# Shaping a nanobody against an AP2 domain

A tyrosine on a strand of the target, an AP2 domain-containing protein, marks this site. Nearby, a leucine-bearing helix ends in a loop with exposed backbone. The binder is a 126-residue nanobody.

Target sequence: MEKQNNRVSVYKGVGWHREQQKWRSSVSQSGVKYDCGYHDSEREAAKARDRKILALGLSKSLQILKPVE

Starting nanobody: QVQLVESGGGPVEAGGSLRLSCAASGRTLSNYNLAWFRQAPGKEREFLSVLNWGYNVSSIADSVKGRFTMSRDPAKITVYLQMNGLKPEDTAVYYCAAGRISRNLDPGRPSSYSDWGQGTQVTVSS

Folding the sequences together gives this model.
Amino acid sequence: MEKQNNRVSVYKGVGWHREQQKWRSSVSQSGVKYDCGYHDSEREAAKARDRKILALGLSKSLQILKPVE
Amino acid sequence: QVQLVESGGGPVEAGGSLRLSCAASGRTLSNYNLAWFRQAPGKEREFLSVLNWGYNVSSIADSVKGRFTMSRDPAKITVYLQMNGLKPEDTAVYYCAAGRISRNLDPGRPSSYSDWGQGTQVTVSS
Repeated sequence: MEKQNNRVSVYKGVGWHREQQKWRSSVSQSGVKYDCGYHDSEREAAKARDRKILALGLSKSLQILKPVE
Repeated sequence: QVQLVESGGGPVEAGGSLRLSCAASGRTLSNYNLAWFRQAPGKEREFLSVLNWGYNVSSIADSVKGRFTMSRDPAKITVYLQMNGLKPEDTAVYYCAAGRISRNLDPGRPSSYSDWGQGTQVTVSS
């Protein structure tokens, strides 16, 4: 009936954080993990990850904020 | 060139807190990352935190998340590292670094930073 705290996202670097009851995102590059915070939705967590990539100049691909084509 | 001067280090008991400061000067930082690294004896420099100065966007390493926080004061052109819950393993020389933002430069690597402070010693006793 009521589901477990086990929730899965289709977005890379996005996961459910049980204690915060929120979606957490992060991006890893060259052995360093960059935290992108906690968000109420998967999509916002993925956007936050994209914003972190852009702001810090990371070389990972964007998922939401990418250019068309 | 960006000149960087760290301060605020020193001895502290385990469980204590310190706030490190890094005053920057010499040029406009709008396209710069400012970072904190530390180096314990016999170890390589360890990434702790980075802040995009222009957008005031930061990230903190997992190893210190929940204990360390990076922030800035734009009026003083200064970045801070607030360190809480200090442990003996946090004993190290702490460095402030500045580098231009580029997708060719990994912000987690020391080699990506062109300007470094001289470091401030933090010693945590049990």

All structures and binding effects here are computed rather than measured, so they may be mistaken. Each design is built on and compared with the incumbent, the best so far. Numbering runs sequentially along each chain, not by an antibody scheme, and substitutions are always in the nanobody.

## S58T, R103N, P107V

What happens when three contact residues change together? Predicted binding weakens sharply. In the incumbent, CDR2's S58 bonds through its backbone to target K52. In CDR3, R103 hydrogen-bonds to the backbone of target L58, S59 and K60, while P107 rests against target Y34 and L58. Asparagine may lack arginine's reach, but the variant has no reliable placement to inspect.

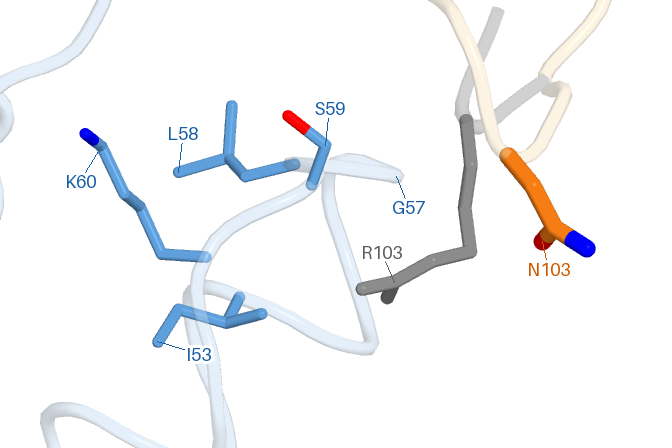
R103N beside target L58, S59 and K60, with the old side chain gray, the new one orange and target residues blue. Dashes in these pictures mark polar contacts in a single prediction; the text goes by what most predictions agree on, which may be fewer bonds.

## R103P, D106P

How does CDR3 take two more prolines? The calculation disfavors them. Proline can reproduce neither R103's side-chain hydrogen bonding nor D106's bonds to target S30 and Y34. That combined loss may matter, though the new arrangement is uncertain.

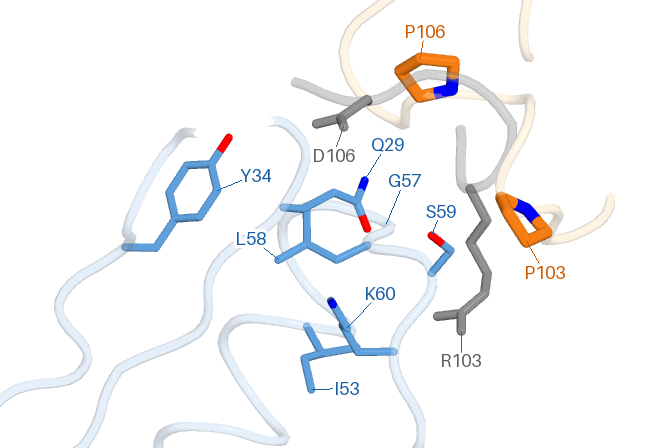
R103P and D106P with target Q29, Y34 and L58 to K60.

## S59T, S102T, R103E

What about two threonines and a charge reversal? This is a much poorer predicted binder, with no dependable pose. The nanobody's S59 originally lies against target Y34 and bonds to target D35's backbone, while S102 only grazes target G57. Unlike arginine, glutamate cannot donate hydrogen bonds to backbone carbonyls, a possible contributor.

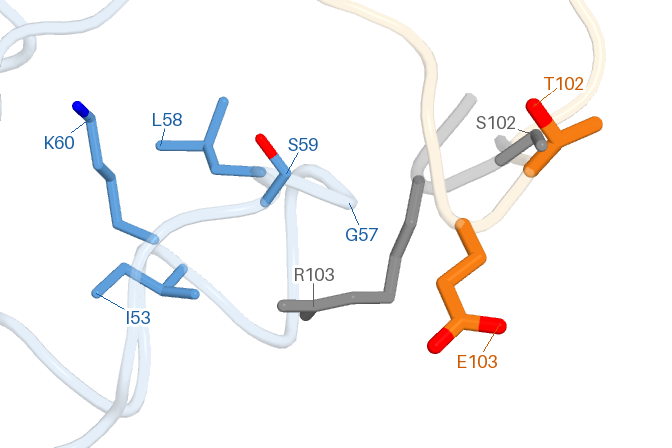
R103E and S102T near target G57 to K60.

## R103P, G108L

Does CDR3 suit a proline and a leucine? Here the pair is expected to hurt greatly. R103's bonds to the target loop are given up, and a bulky side chain replaces G108, whose backbone bonds to target Y34. The model cannot say where the leucine settles.

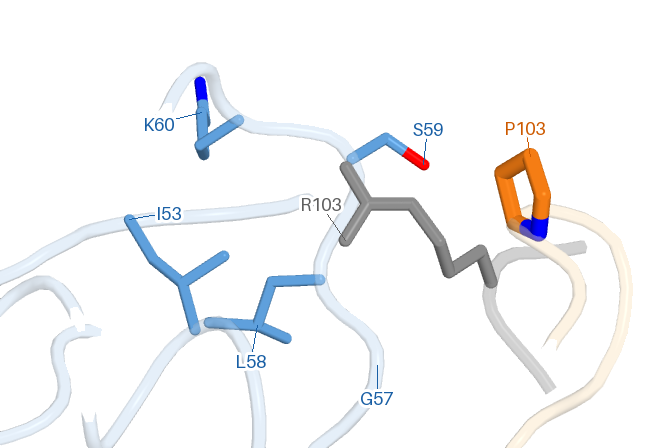
R103P beside target I53 and G57 to K60.

## S59K, I101V, S102T

How does a CDR2 lysine fare with two conservative CDR3 substitutions? Binding is predicted to weaken. I101 and S102 merely brush the target around its G57, whereas the nanobody's S59 sits against target Y34. Lysine might crowd that spot, but no trustworthy structure confirms it.

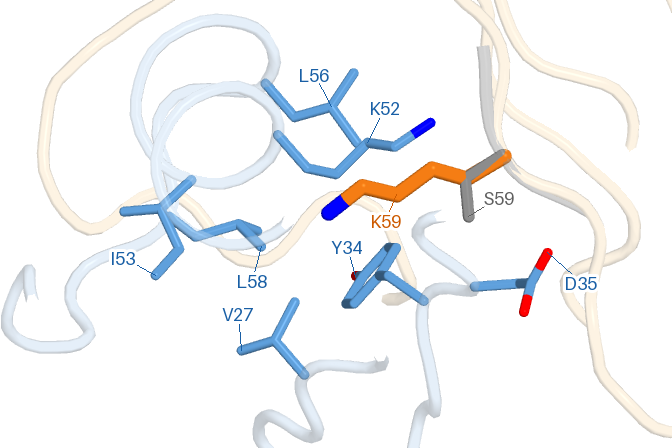
S59K among target Y34, D35, K52 and L56.

## R103W, G108I

What do two large hydrophobic residues bring to CDR3? The calculation strongly disfavors them. Tryptophan offers one hydrogen-bond donor where arginine has several, and isoleucine may constrain the backbone that meets target Y34. Both ideas are tentative, since the complex is poorly defined.

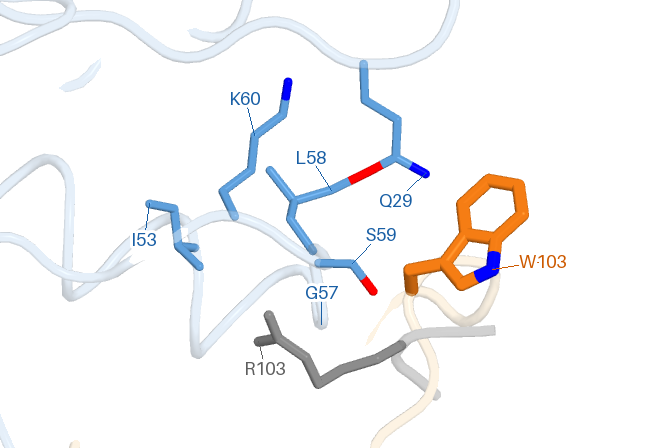
R103W near target Q29 and L58 to K60.

## N52L, S102N, L105F

Can leucine stand in for a CDR2 asparagine while CDR3 changes too? The result is a far poorer predicted binder. N52 touches target A55 and bonds to its backbone, which a leucine side chain cannot do. S102 and L105 only skim target G57, and no clear pose shows how their replacements behave.

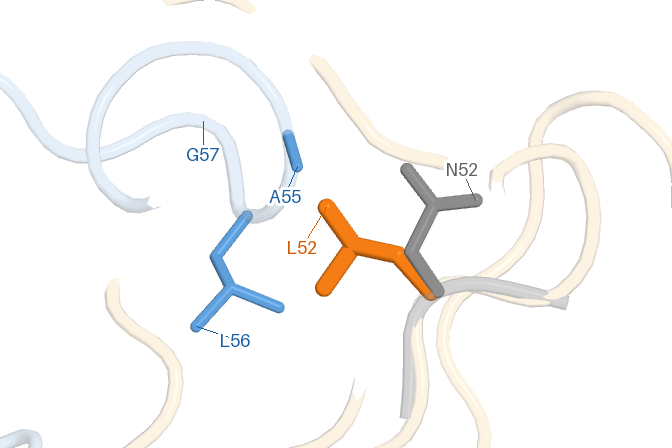
N52L next to target A55, L56 and G57.

## N52M, D106T, P107W

What follows from pairing a CDR2 methionine with a reworked CDR3? Predicted binding falls steeply, and the placement becomes unreliable. Methionine gives up N52's bond to target A55, threonine alters D106's link to target S30 and Y34, and tryptophan may be too large for P107's seat against target Y34 and L58.

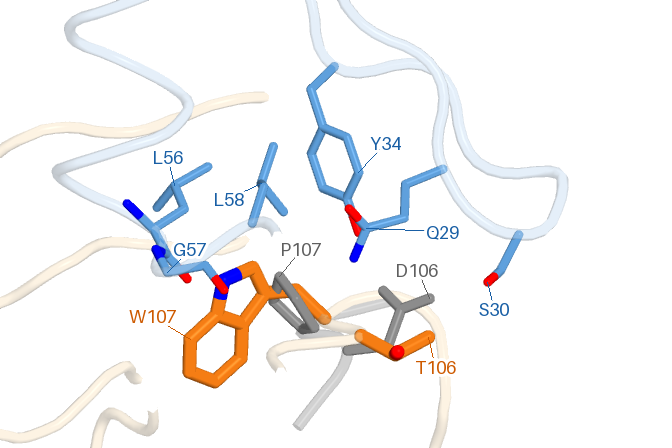
D106T and P107W with target S30, Y34, L56 and L58.

## N33L, R103Y, N104T

How does a CDR1 leucine do alongside two polar CDR3 substitutions? The combination is expected to hurt. N33's bond to the backbone of target L56 and R103's bonds to the target loop are both at stake, while N104 has no lasting contact. Without a credible pose, the cause stays open.

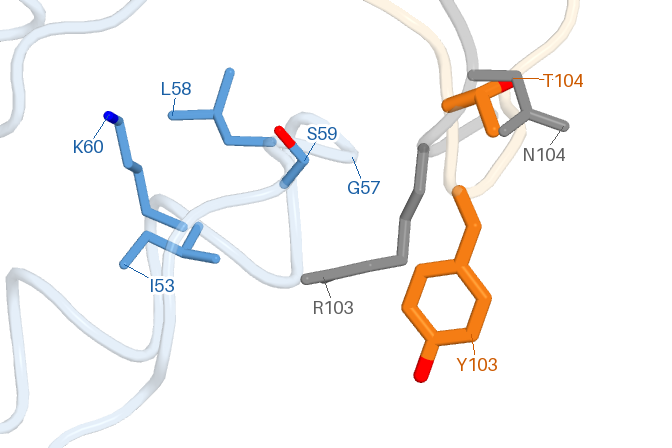
R103Y and N104T near target G57 to K60.

## N52V, S58D

What if only CDR2 changes? This design is disfavored by the calculation, with no firm placement. Valine removes N52's hydrogen-bonding amide. Aspartate might seem to complement target K52, but S58 contacts that residue through its own backbone, so a salt bridge is not assured.

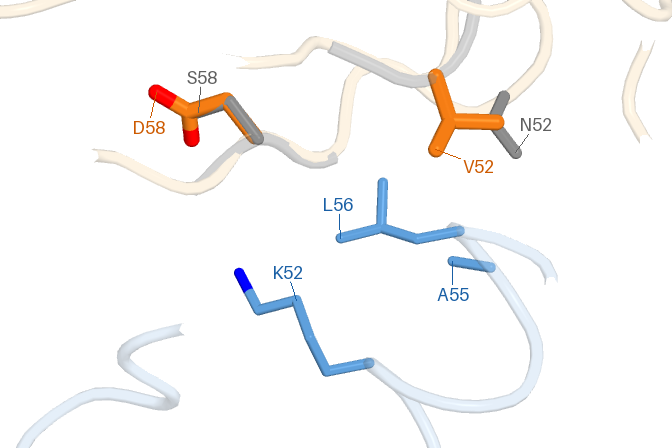
N52V and S58D beside target K52, A55 and L56.

## N52L, L105N, G108I

Do this leucine and isoleucine behave differently together, with asparagine at 105? They are again expected to hurt badly, and the geometry is unresolved. The substitutions affect bonds to target A55 and Y34 and a faint contact with target G57. Every design replacing N52 so far loses ground, suggesting that its amide matters, though none changes it alone.

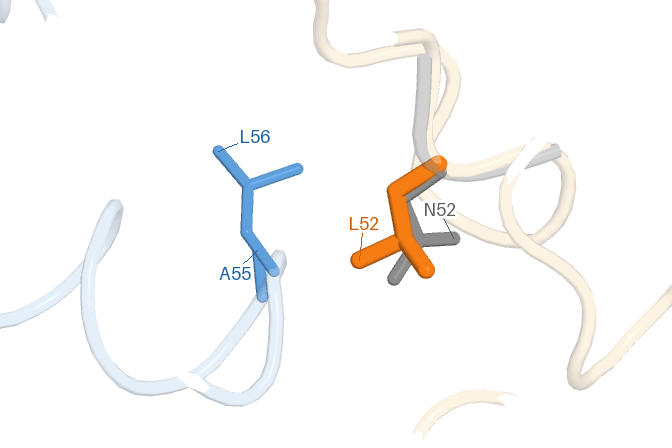
N52L against target A55 and L56.

## N33L, D106P

What does the CDR1 leucine do with proline at 106? The pair is predicted to strengthen binding and becomes the incumbent. L33 trades a backbone hydrogen bond for packing against target L56, which P107 now also touches. P106 abandons D106's hydrogen bonds and just grazes target Q29 and S30, while R103 loses its bond to target S59.

Hydrophobic packing around target L56 plausibly outweighs the lost bonds. Both substitutions appear earlier in losing designs that also replace R103, so their company seems to matter.

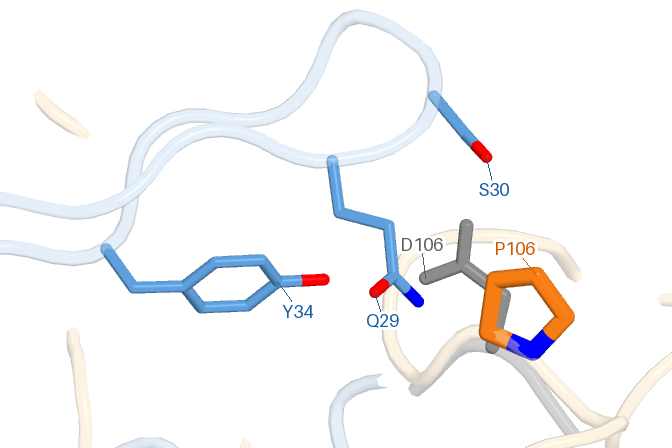
D106P with target Q29, S30 and Y34.

## S58R, I101Y, R103K

How does the incumbent respond to two basic residues and a tyrosine? It becomes a much poorer predicted binder. Arginine at 58 could repel target K52, tyrosine enlarges a marginal contact at the target's helix end, and lysine may not match R103's bonds to target L58 and K60. The model is too uncertain to distinguish these.

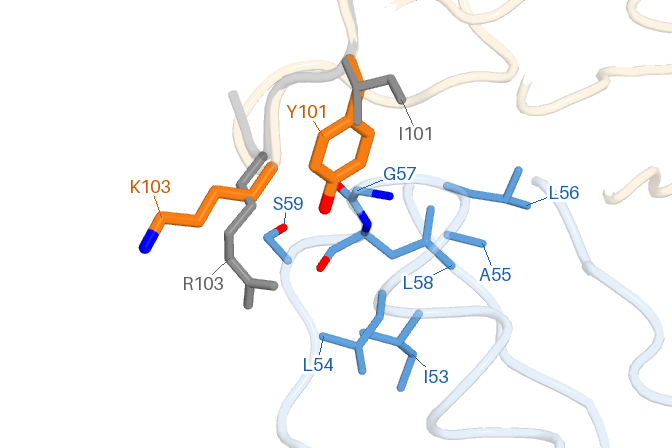
R103K and I101Y along target L54 to S59.

## R103P, R109S

What comes of removing two CDR3 arginines? The calculation disfavors this heavily and finds no convincing pose. R109 has no persistent target contact, so losing R103's bonds to target L58 and K60 without compensation is a likelier explanation.

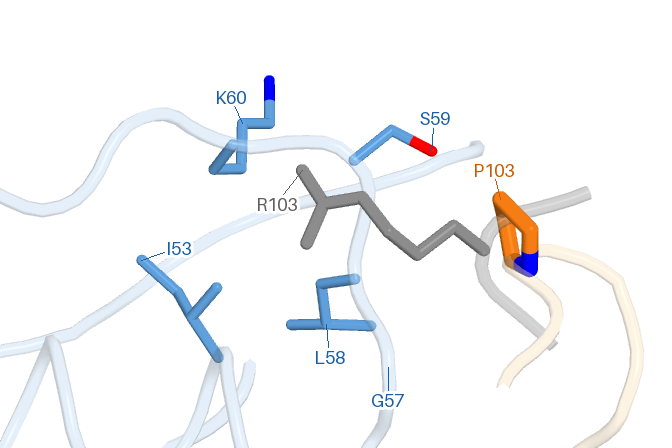
R103P near target I53 and G57 to K60.

## T28S, R103P, G108L

How do proline at 103 and leucine at 108 fare on this incumbent, with a CDR1 serine? They are predicted to strengthen binding greatly, and all three substitutions are kept. The nanobody shifts. P103 bonds through its backbone to target S30, and L108 replaces glycine's hydrogen bond with packing against target Y34 and L56. Position 28 makes no stable contact before or after.

In CDR2, N52's backbone partner moves from target A55 to L54, which Y55 and V57 now also touch. Framework F47 leaves target V32 and Y34.

R103P and G108L are strongly disfavored on the starting nanobody, so L33 and P106 may prepare this fit, although a role for S28 cannot be excluded.

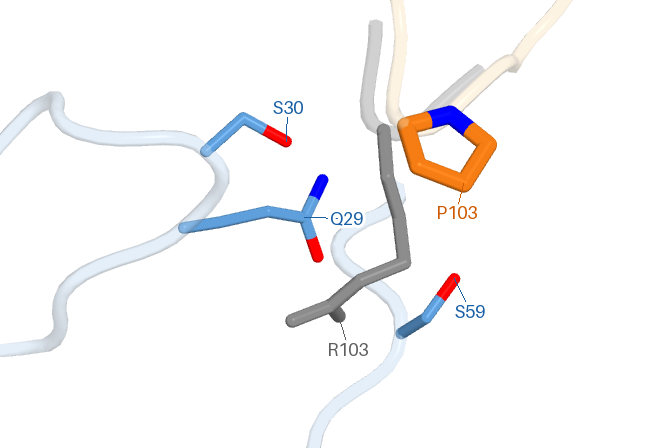
R103P with target Q29, S30 and S59.

## L33M, P107R

What happens with methionine in CDR1 and arginine in CDR3? A large loss of binding is predicted, and the incumbent stays. L33 and P107 both press on target L56, and P107 also meets target Y34. A charge probably suits this hydrophobic patch poorly, but no reliable pose separates its effect from methionine's.

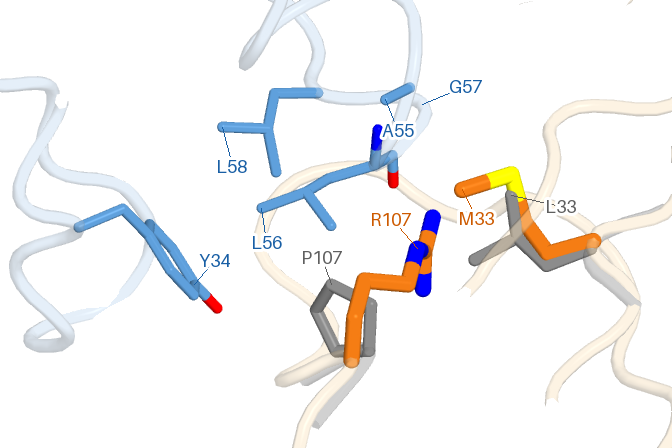
P107R and L33M around target Y34, L56 and L58.

## What the target wants

The best design carries T28S, N33L, R103P, D106P and G108L. It is a far better predicted binder than the start, with a moderately confident interface.

Final nanobody: QVQLVESGGGPVEAGGSLRLSCAASGRSLSNYLLAWFRQAPGKEREFLSVLNWGYNVSSIADSVKGRFTMSRDPAKITVYLQMNGLKPEDTAVYYCAAGRISPNLPPLRPSSYSDWGQGTQVTVSS

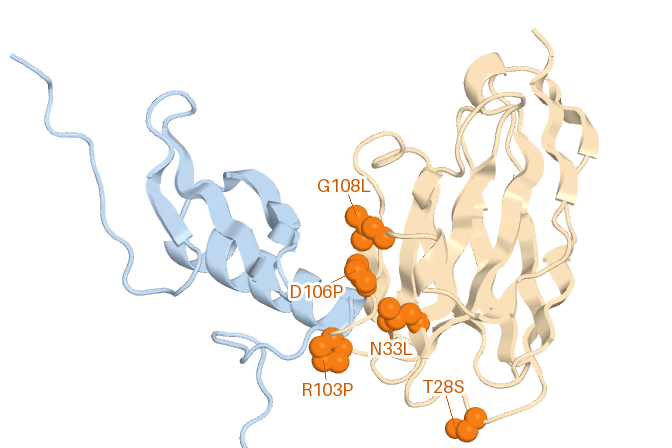
The final complex, with the target pale blue, the nanobody pale orange and changed side chains as orange spheres.

The predictions favor hydrophobic cover for target Y34 and L56: P107 and L108 meet both, and L33 adds to the packing on L56. Along the target helix, they favor nonpolar contact from Y55 and V57, plus small polar partners, with N52 bonding to target L54's backbone and the nanobody's S59 to target K52. I101 rests on target G57.

Proline at 103, bonding to target S30, is favored only alongside L33, P106, L108 and S28; every other design replacing R103 loses ground. The predictions also argue against hydrophobic replacements for N52 and bulky or charged residues at 107. Since substitutions always come in groups, these preferences are best read as properties of combinations.